Recognition of a glutaredoxin by an antibody Fv

A loop glutamine, flanked by a glycine and a methionine and touched by both antibody chains, was the most distinctive residue of this site on a glutaredoxin from Natranaerobius. Around its loop lay a helix rich in charged side chains and a largely nonpolar strand surface. All structures and outcomes described here were computed, and none was measured by experiment.

Target sequence: MSEKVELFTTPTCPACKQVKSYLEEQGVDYVEHDISQDDEARKRMAEETGQMVVPIAKIGDDYIVGFDKEEYDRLLQL

Starting Fv: VH: QVQLQQSGAELVRPGTSVKVSCKASGYDITDYGMEWIKQRPGQGLEWIGVIFPGVDYTNYNEKFRVKATLTADKSSSTAYMQLSSLTSDDSAVYFCAREGGDYWGQGTLVTVSA VL: DIVMTQAAPSVPVTPGESVSISCRSSKSMDERRGYTNLFWFLQRPGQSPQVLIYRISNRYSGVPDRFSGSGSGTAFTLRISRVEAEDVGVYYCMQQYRATRTFGSGTRLEIK

The two are predicted to dock like this:
């Protein structure tokens, strides 16, 4: 239940704001990686997901691309 | 508009190398990966690898790890694929494509002929 | 390591009818840790491939709704309803696992 949530974002990404607003509304803690400023996080995202498009959330071994509310609800049991 | 423009057809000899270019316009190549795909005449698609110019990361199909070298020049918005030690098995059309396959280059025919 | 198989190398169809194209993975997507994705592409004669479907069932922008994708585990299907002449070509599935991609063997759609 208390899986670490990592969120890969950029400052100007509208879908990223939607994800953050949703997680905060649901009381979910997350670690945010701004890939426009953090080269290591940016590279890690490319290596682990094979793509550069944000938002991406990592929850355990699972990934969510974009604001997919149904997947967030499923993986976080919301 | 996003466009991927590849270099022209190549007729080359066995044992040599060839470098195919893929010039991207309409977007910043550091924001996406660039895929390379091989298609021999009358055959299916075969993934060669992907390069991420923005983070200096490249991942290859193991079959091509020695054959192909992927690079990019951010200042000219151009991705490159070099094929080494050419044999007749390397004769094919080679495509570049933006990650996820939403935009593809027109293909570059490489013919390896004695 | 992963093999993507499309058992039918070609499928004949009469315009206006529906067709399904199958794709199988040698390993279940559920059995692998890390990011995975499944795509469908169409390559029309003399053209570069184009993406139709991503993440199993999501149509790419501009793709007609007569194309639909489904499946899970090892088995995936592209369904084309009301086939049109412009739909002829070779259809490829592709599995993405992290930064690695594997194309299926391809299925040619032919007008009877």

Numbering is sequential along each chain and follows no antibody convention. Binder residues carry the prefix VH or VL, and unprefixed residues belong to the target. A script chose the substitutions, and each candidate was made from and compared with the best design so far, called the parent.

The first candidate carried VL Y35F in CDR-L1, where the tyrosine lay against T49, Y63 and V65 and hydrogen-bonded to Q51. With this substitution, the Fv was predicted to bind more strongly, and it became the parent. Phenylalanine gave up the hydrogen bond but kept the packing, and VL R55 came to rest on V65. Burying the hydroxyl may have cost more than its bond repaid.

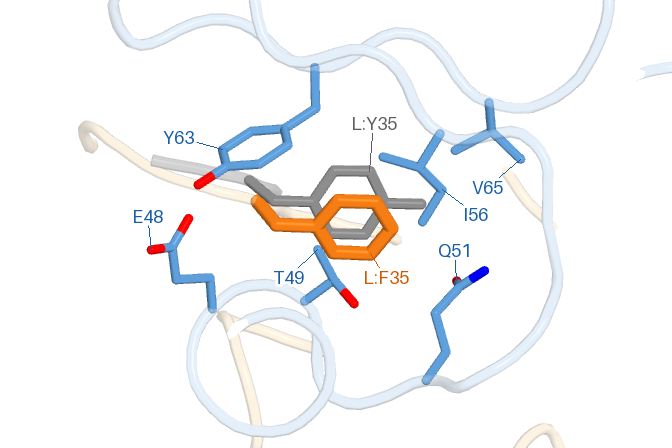
VL Y35F near T49, Q51, Y63 and V65, with the old side chain gray, the new one orange and target residues blue. Dashes in these pictures mark polar contacts in a single prediction; some don't hold up in repeat predictions, and the text doesn't count them.

The next candidate combined VH G54D + VL R33K + VL F35H + VL R98S. In the parent, these positions respectively grazed R42, formed a salt bridge with D61, covered the Y63 patch and leaned on E48. The set appeared to harm predicted binding severely. No reliable complex could be modelled, so contacts offered no explanation.

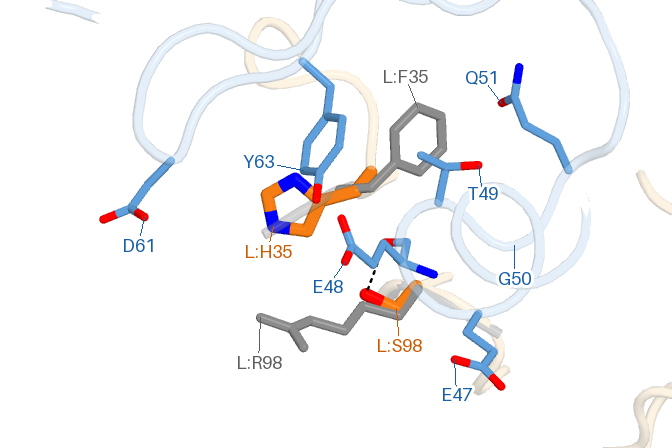
VL F35H + VL R98S, shown with E48, T49, Q51 and Y63.

VH T30L + VH Y57F replaced a CDR-H1 threonine that made a backbone hydrogen bond to R42 and a CDR-H2 tyrosine lying on A46 and E47. Predicted affinity held, and the parent was kept. Leucine lost the bond and only brushed M52, while phenylalanine packed as tyrosine had, suggesting that the hydroxyl was dispensable.

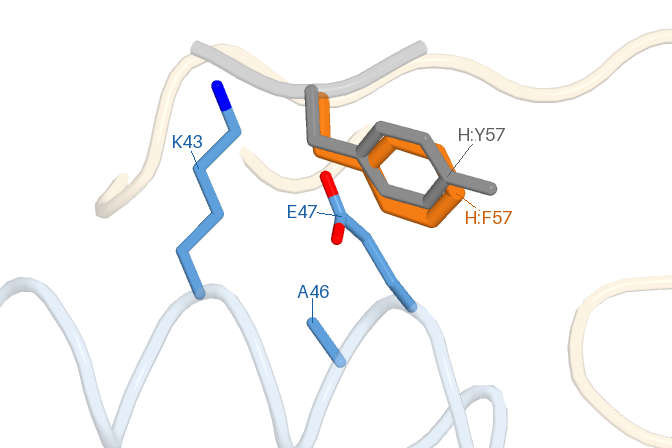
VH Y57F beside K43, A46 and E47.

VH F52H + VH V55E + VL F35N + VL R98M altered a ring spanning A46 and the G50–M52 loop, a valine against R42 and K43, the ring on the Y63 patch and the arginine on E48. Of the two designs, the parent was by far the better predicted binder. The candidate found no dependable placement, perhaps because several nonpolar side chains had turned polar at once.

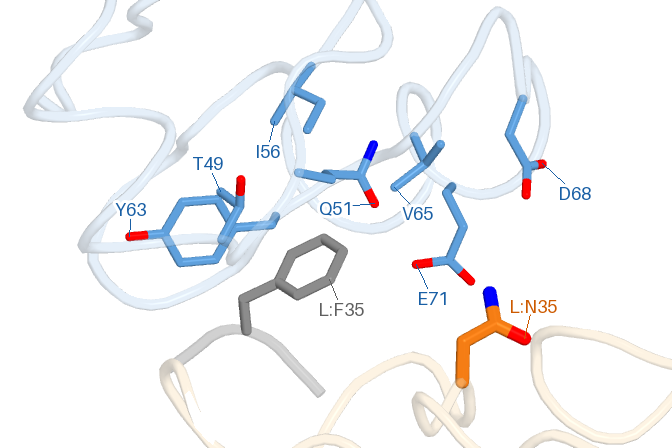
VL F35N, superimposed on the parent's pose, near T49, Q51, Y63 and V65.

VH G100Q added a side chain to a CDR-H3 position that had no lasting target contact. So altered, the Fv was expected to bind about as strongly, and the parent stayed. Glutamine hydrogen-bonded to Q51, and VH E99 gained a bond to the V53 backbone. These bonds may only have offset the cost of shedding water.

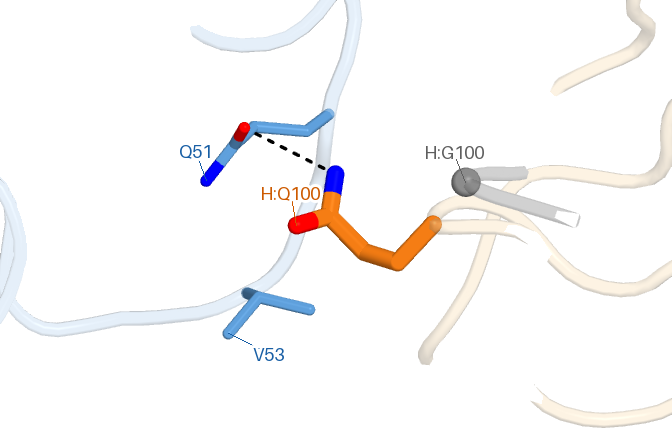
VH G100Q with Q51 and V53.

VH G54Y put a large ring in place of the CDR-H2 glycine that grazed R42. It seemed not to matter for modelled binding and was set aside. Tyrosine lay against D39 and R42 and hydrogen-bonded to D39, so there was apparently room for it, though little reward.

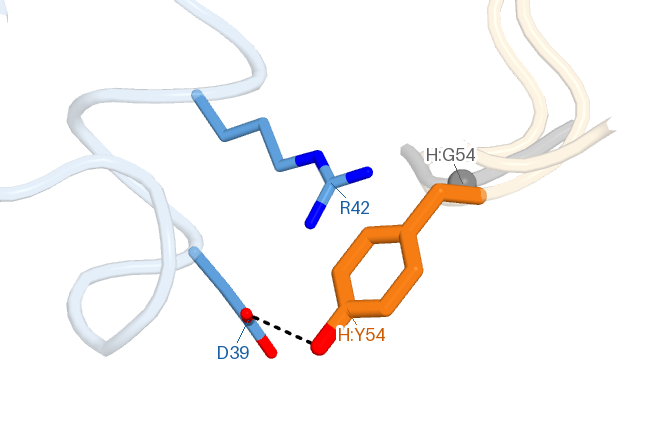
VH G54Y with D39 and R42.

VL R98T shortened the CDR-L3 residue that leaned on E48. As a result, predicted affinity fell sharply. Threonine made no persistent contact, and a new bond from VL R32 to the E48 backbone did not compensate. Arginine's reach and positive charge probably suited this acidic end of the helix.

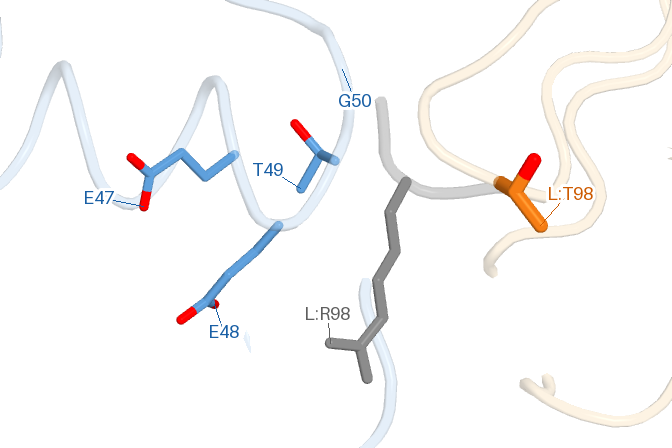
VL R98T near E47, E48, T49 and G50.

VL R98H exchanged the same arginine on E48 for a compact ring. Between parent and candidate, the prediction strongly favored the parent. Histidine touched E48 and bonded to its backbone, but the salt bridge from VL R33 to D61 disappeared. Contact with E48 alone seemed no substitute for a long cationic side chain.

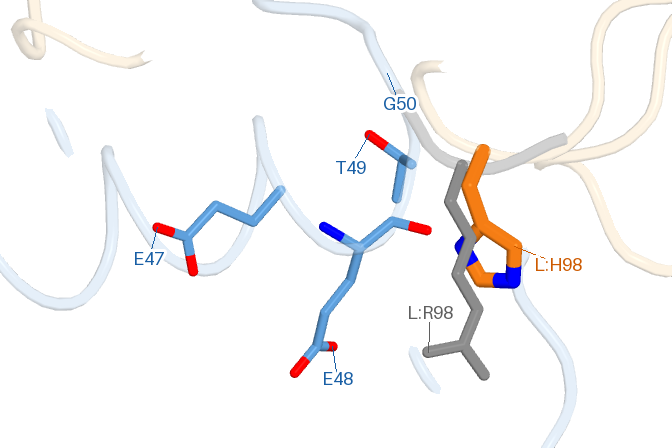
VL R98H near E47, E48, T49 and G50.

VH V55I added one carbon to the CDR-H2 valine against R42 and K43. With isoleucine there, the Fv was predicted to bind less strongly. It touched the same residues, so the contacts did not explain the loss, although a tight fit was plausible.

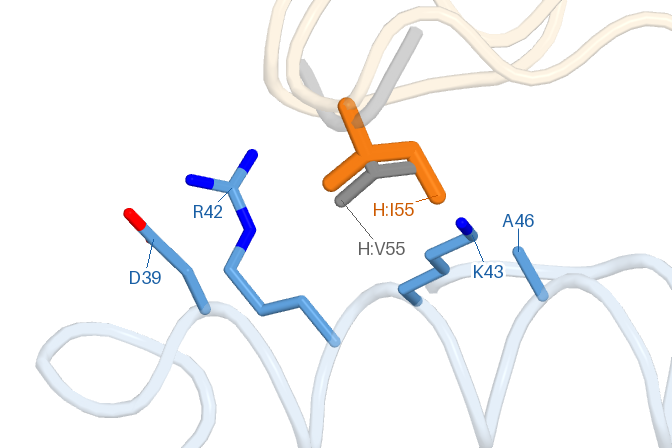
VH V55I beside D39, R42, K43 and A46.

VH T30N + VH F52Y changed the threonine bonded to R42 and the ring spanning A46, G50, Q51 and M52. The pair appeared to hurt computed binding. Asparagine preserved the backbone bond, whereas tyrosine bonded to the G50 backbone and lost touch with Q51. A shifted ring was a possible cause, but neither substitution was tested alone.

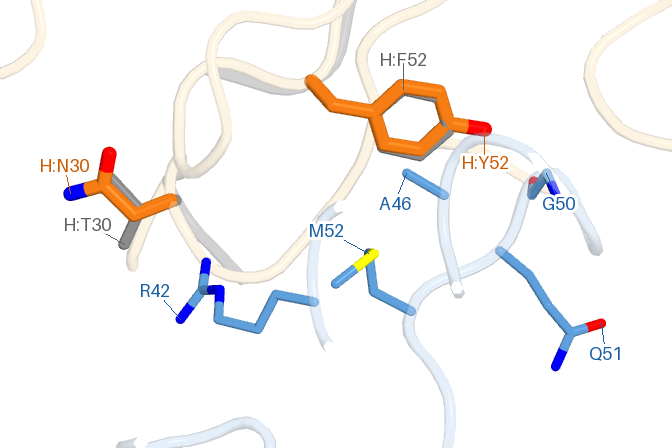
VH F52Y + VH T30N with R42, A46, G50, Q51 and M52.

VH E99N replaced the CDR-H3 glutamate that lay along Q51 and M52 and bonded to the M52 backbone. Predicted affinity consequently dropped steeply. Asparagine kept the bond but lost the packing, and the contacts of VH T30 with R42, VL R33 with D61 and VL R55 with V65 vanished too. The shorter, neutral side chain may have changed how the whole Fv sat.

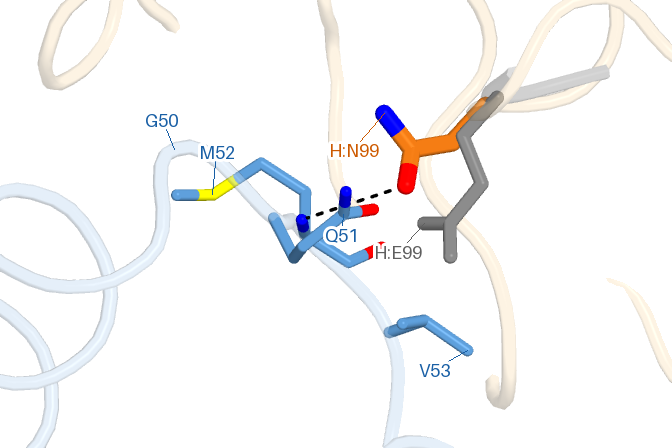
VH E99N near G50, Q51, M52 and V53, with the parent superimposed on the candidate's pose.

VH V55F substituted an aromatic ring for the valine on R42 and K43. Of the two, the parent was much the stronger binder in the model. Phenylalanine additionally reached A46, but VH T30 lost its bond to R42. Together with the isoleucine result, this suggested that extra bulk here disturbed the fit against the helix.

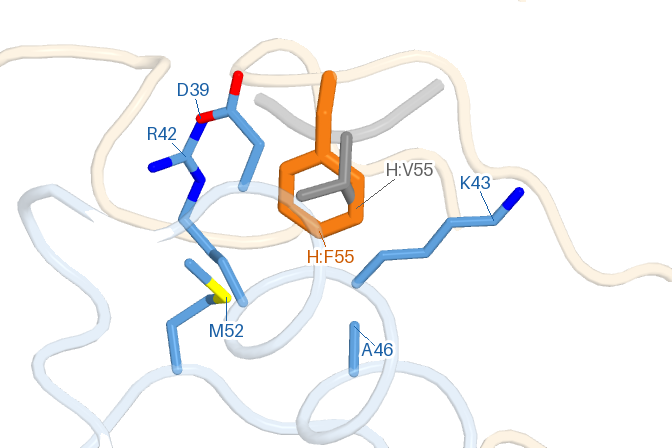
VH V55F among R42, K43, A46 and M52.

VH G54S gave a small polar side chain to the position that skimmed R42. This Fv was expected to bind about as well as the parent, which was retained. Serine lightly touched R42 and M52, and VH T30 lost its bond to R42, implying that this bond was not decisive by itself.

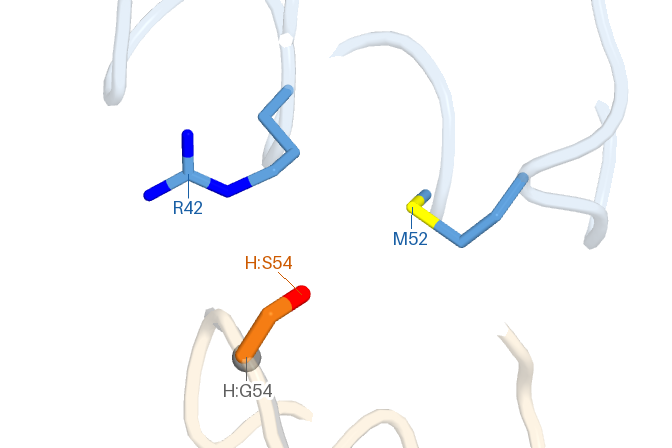
VH G54S with R42 and M52.

VH G54Y + VH G100Q + VL R33K + VL N37D changed two glycines with little or no target contact, the arginine paired with D61 and an asparagine that brushed Q51. The combination appeared to help predicted binding and became the parent. Tyrosine engaged D39 and R42, glutamine bonded to Q51, lysine maintained the salt bridge while packing against D61, and aspartate made no stable contact. Each VH substitution had been neutral alone, so the gain could have come from their sum, from the VL changes or from both.

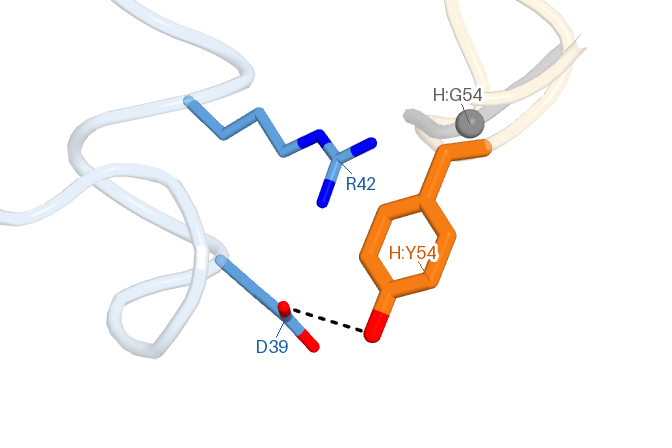
VH G54Y beside D39 and R42.

VH I29L + VH M34L altered two CDR-H1 residues, neither in sustained contact with the target. As a result, predicted affinity rose, and both were carried forward. The leucines made no steady contact either, leaving the gain unexplained at the interface. They may have improved the internal packing that supported the loop.

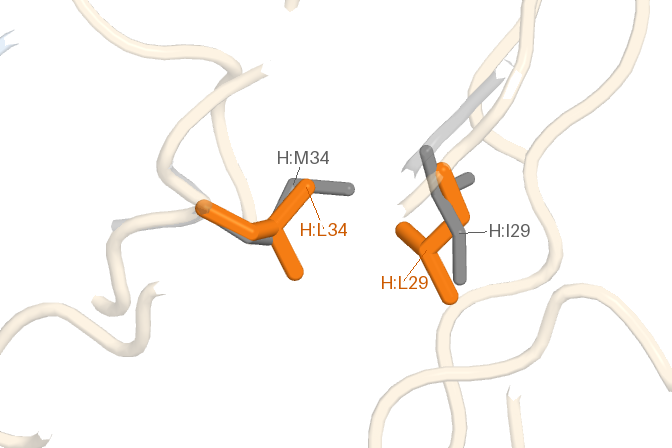
VH I29L + VH M34L, with no target residue near enough to be drawn.

VH T30S + VH Y57T trimmed the threonine bonded to R42 and the tyrosine on A46 and E47. The parent was by a wide margin the better predicted binder. Serine kept the backbone bond, but the new threonine only skimmed K43 and E47, and VL R98 lost a main-chain bond with G50. Removal of the ring's broad surface was the likelier cause.

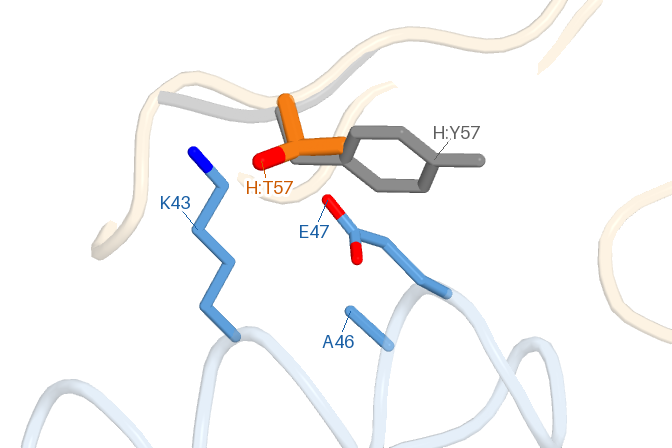
VH Y57T beside K43, A46 and E47.

VH F52M + VH Y54D removed the ring over A46 and the G50–M52 loop, along with the tyrosine on D39 and R42. With these substitutions, the Fv was predicted to bind far less strongly. Methionine missed Q51, and VH Y57 left A46. Aspartate formed a salt bridge with R42, but VH D31 lost its own and VH T30 lost its bond, so the two carboxylates may have competed for one arginine.

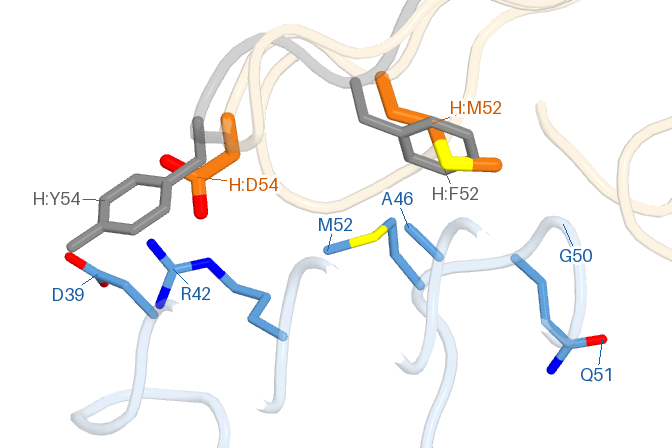
VH F52M + VH Y54D with D39, R42, A46, Q51 and M52.

VH G33A + VH F52L + VH Y57T + VL F35Y changed a glycine that brushed M52 and the rings on the G50–M52 loop, on A46 and E47, and on the Y63 patch. The set seemed to damage modelled binding badly. Alanine made only glancing contacts, leucine missed Q51 and threonine had no stable partner. Tyrosine regained its bond to Q51 and VH E99 packed against V53, but VL R55 left V65 and VL R98 lost its bond with G50. Loss of the VH rings probably contributed, though no single cause was isolated.

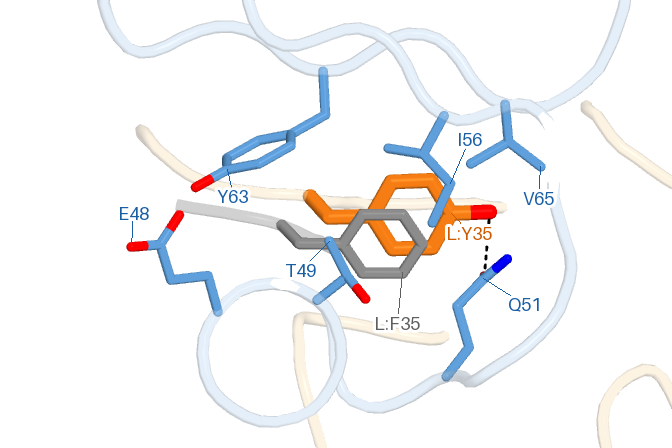
VL F35Y near T49, Q51, Y63 and V65.

The best design carried VH I29L + VH M34L + VH G54Y + VH G100Q + VL R33K + VL Y35F + VL N37D. It was predicted to bind far better than the starting Fv, and its interface was modelled with confidence.

Final Fv: VH: QVQLQQSGAELVRPGTSVKVSCKASGYDLTDYGLEWIKQRPGQGLEWIGVIFPYVDYTNYNEKFRVKATLTADKSSSTAYMQLSSLTSDDSAVYFCAREQGDYWGQGTLVTVSA VL: DIVMTQAAPSVPVTPGESVSISCRSSKSMDERKGFTDLFWFLQRPGQSPQVLIYRISNRYSGVPDRFSGSGSGTAFTLRISRVEAEDVGVYYCMQQYRATRTFGSGTRLEIK

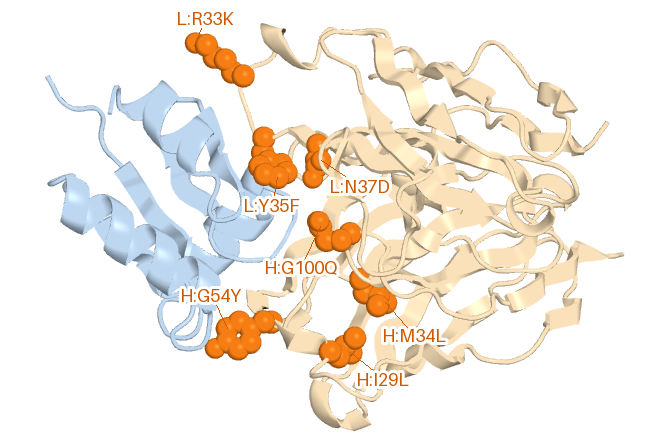
The whole final complex, with the target pale blue, the binder pale orange and side chains that differ from the start as orange spheres.

The predictions favored a binder that gripped the backbone from T49 to V53, through VH E99 and VL Q96, R98 and R101, and surrounded it with aromatic rings. They preferred phenylalanine at VH 52 over the loop, phenylalanine at VL 35 on T49, Y63 and V65, and tyrosine or phenylalanine at VH 57 on the helix. Complementary charges bordered these contacts, with VH D31 at R42, lysine or arginine at VL 33 facing D61, and VL R98 at E48. VH Y54 and VH Q100 were favored only as part of a larger combination, and leucines at VH 29 and VH 34 as a pair.

The changes to avoid, by the same predictions, were enlarging VH V55 and shortening or neutralizing VH E99 or VL R98. Combinations that removed the phenyl rings or placed aspartate at VH 54 also fared poorly. Added hydrogen bonds did not reliably improve predicted binding, and this target appeared to ask first for side chains of the right size and reach.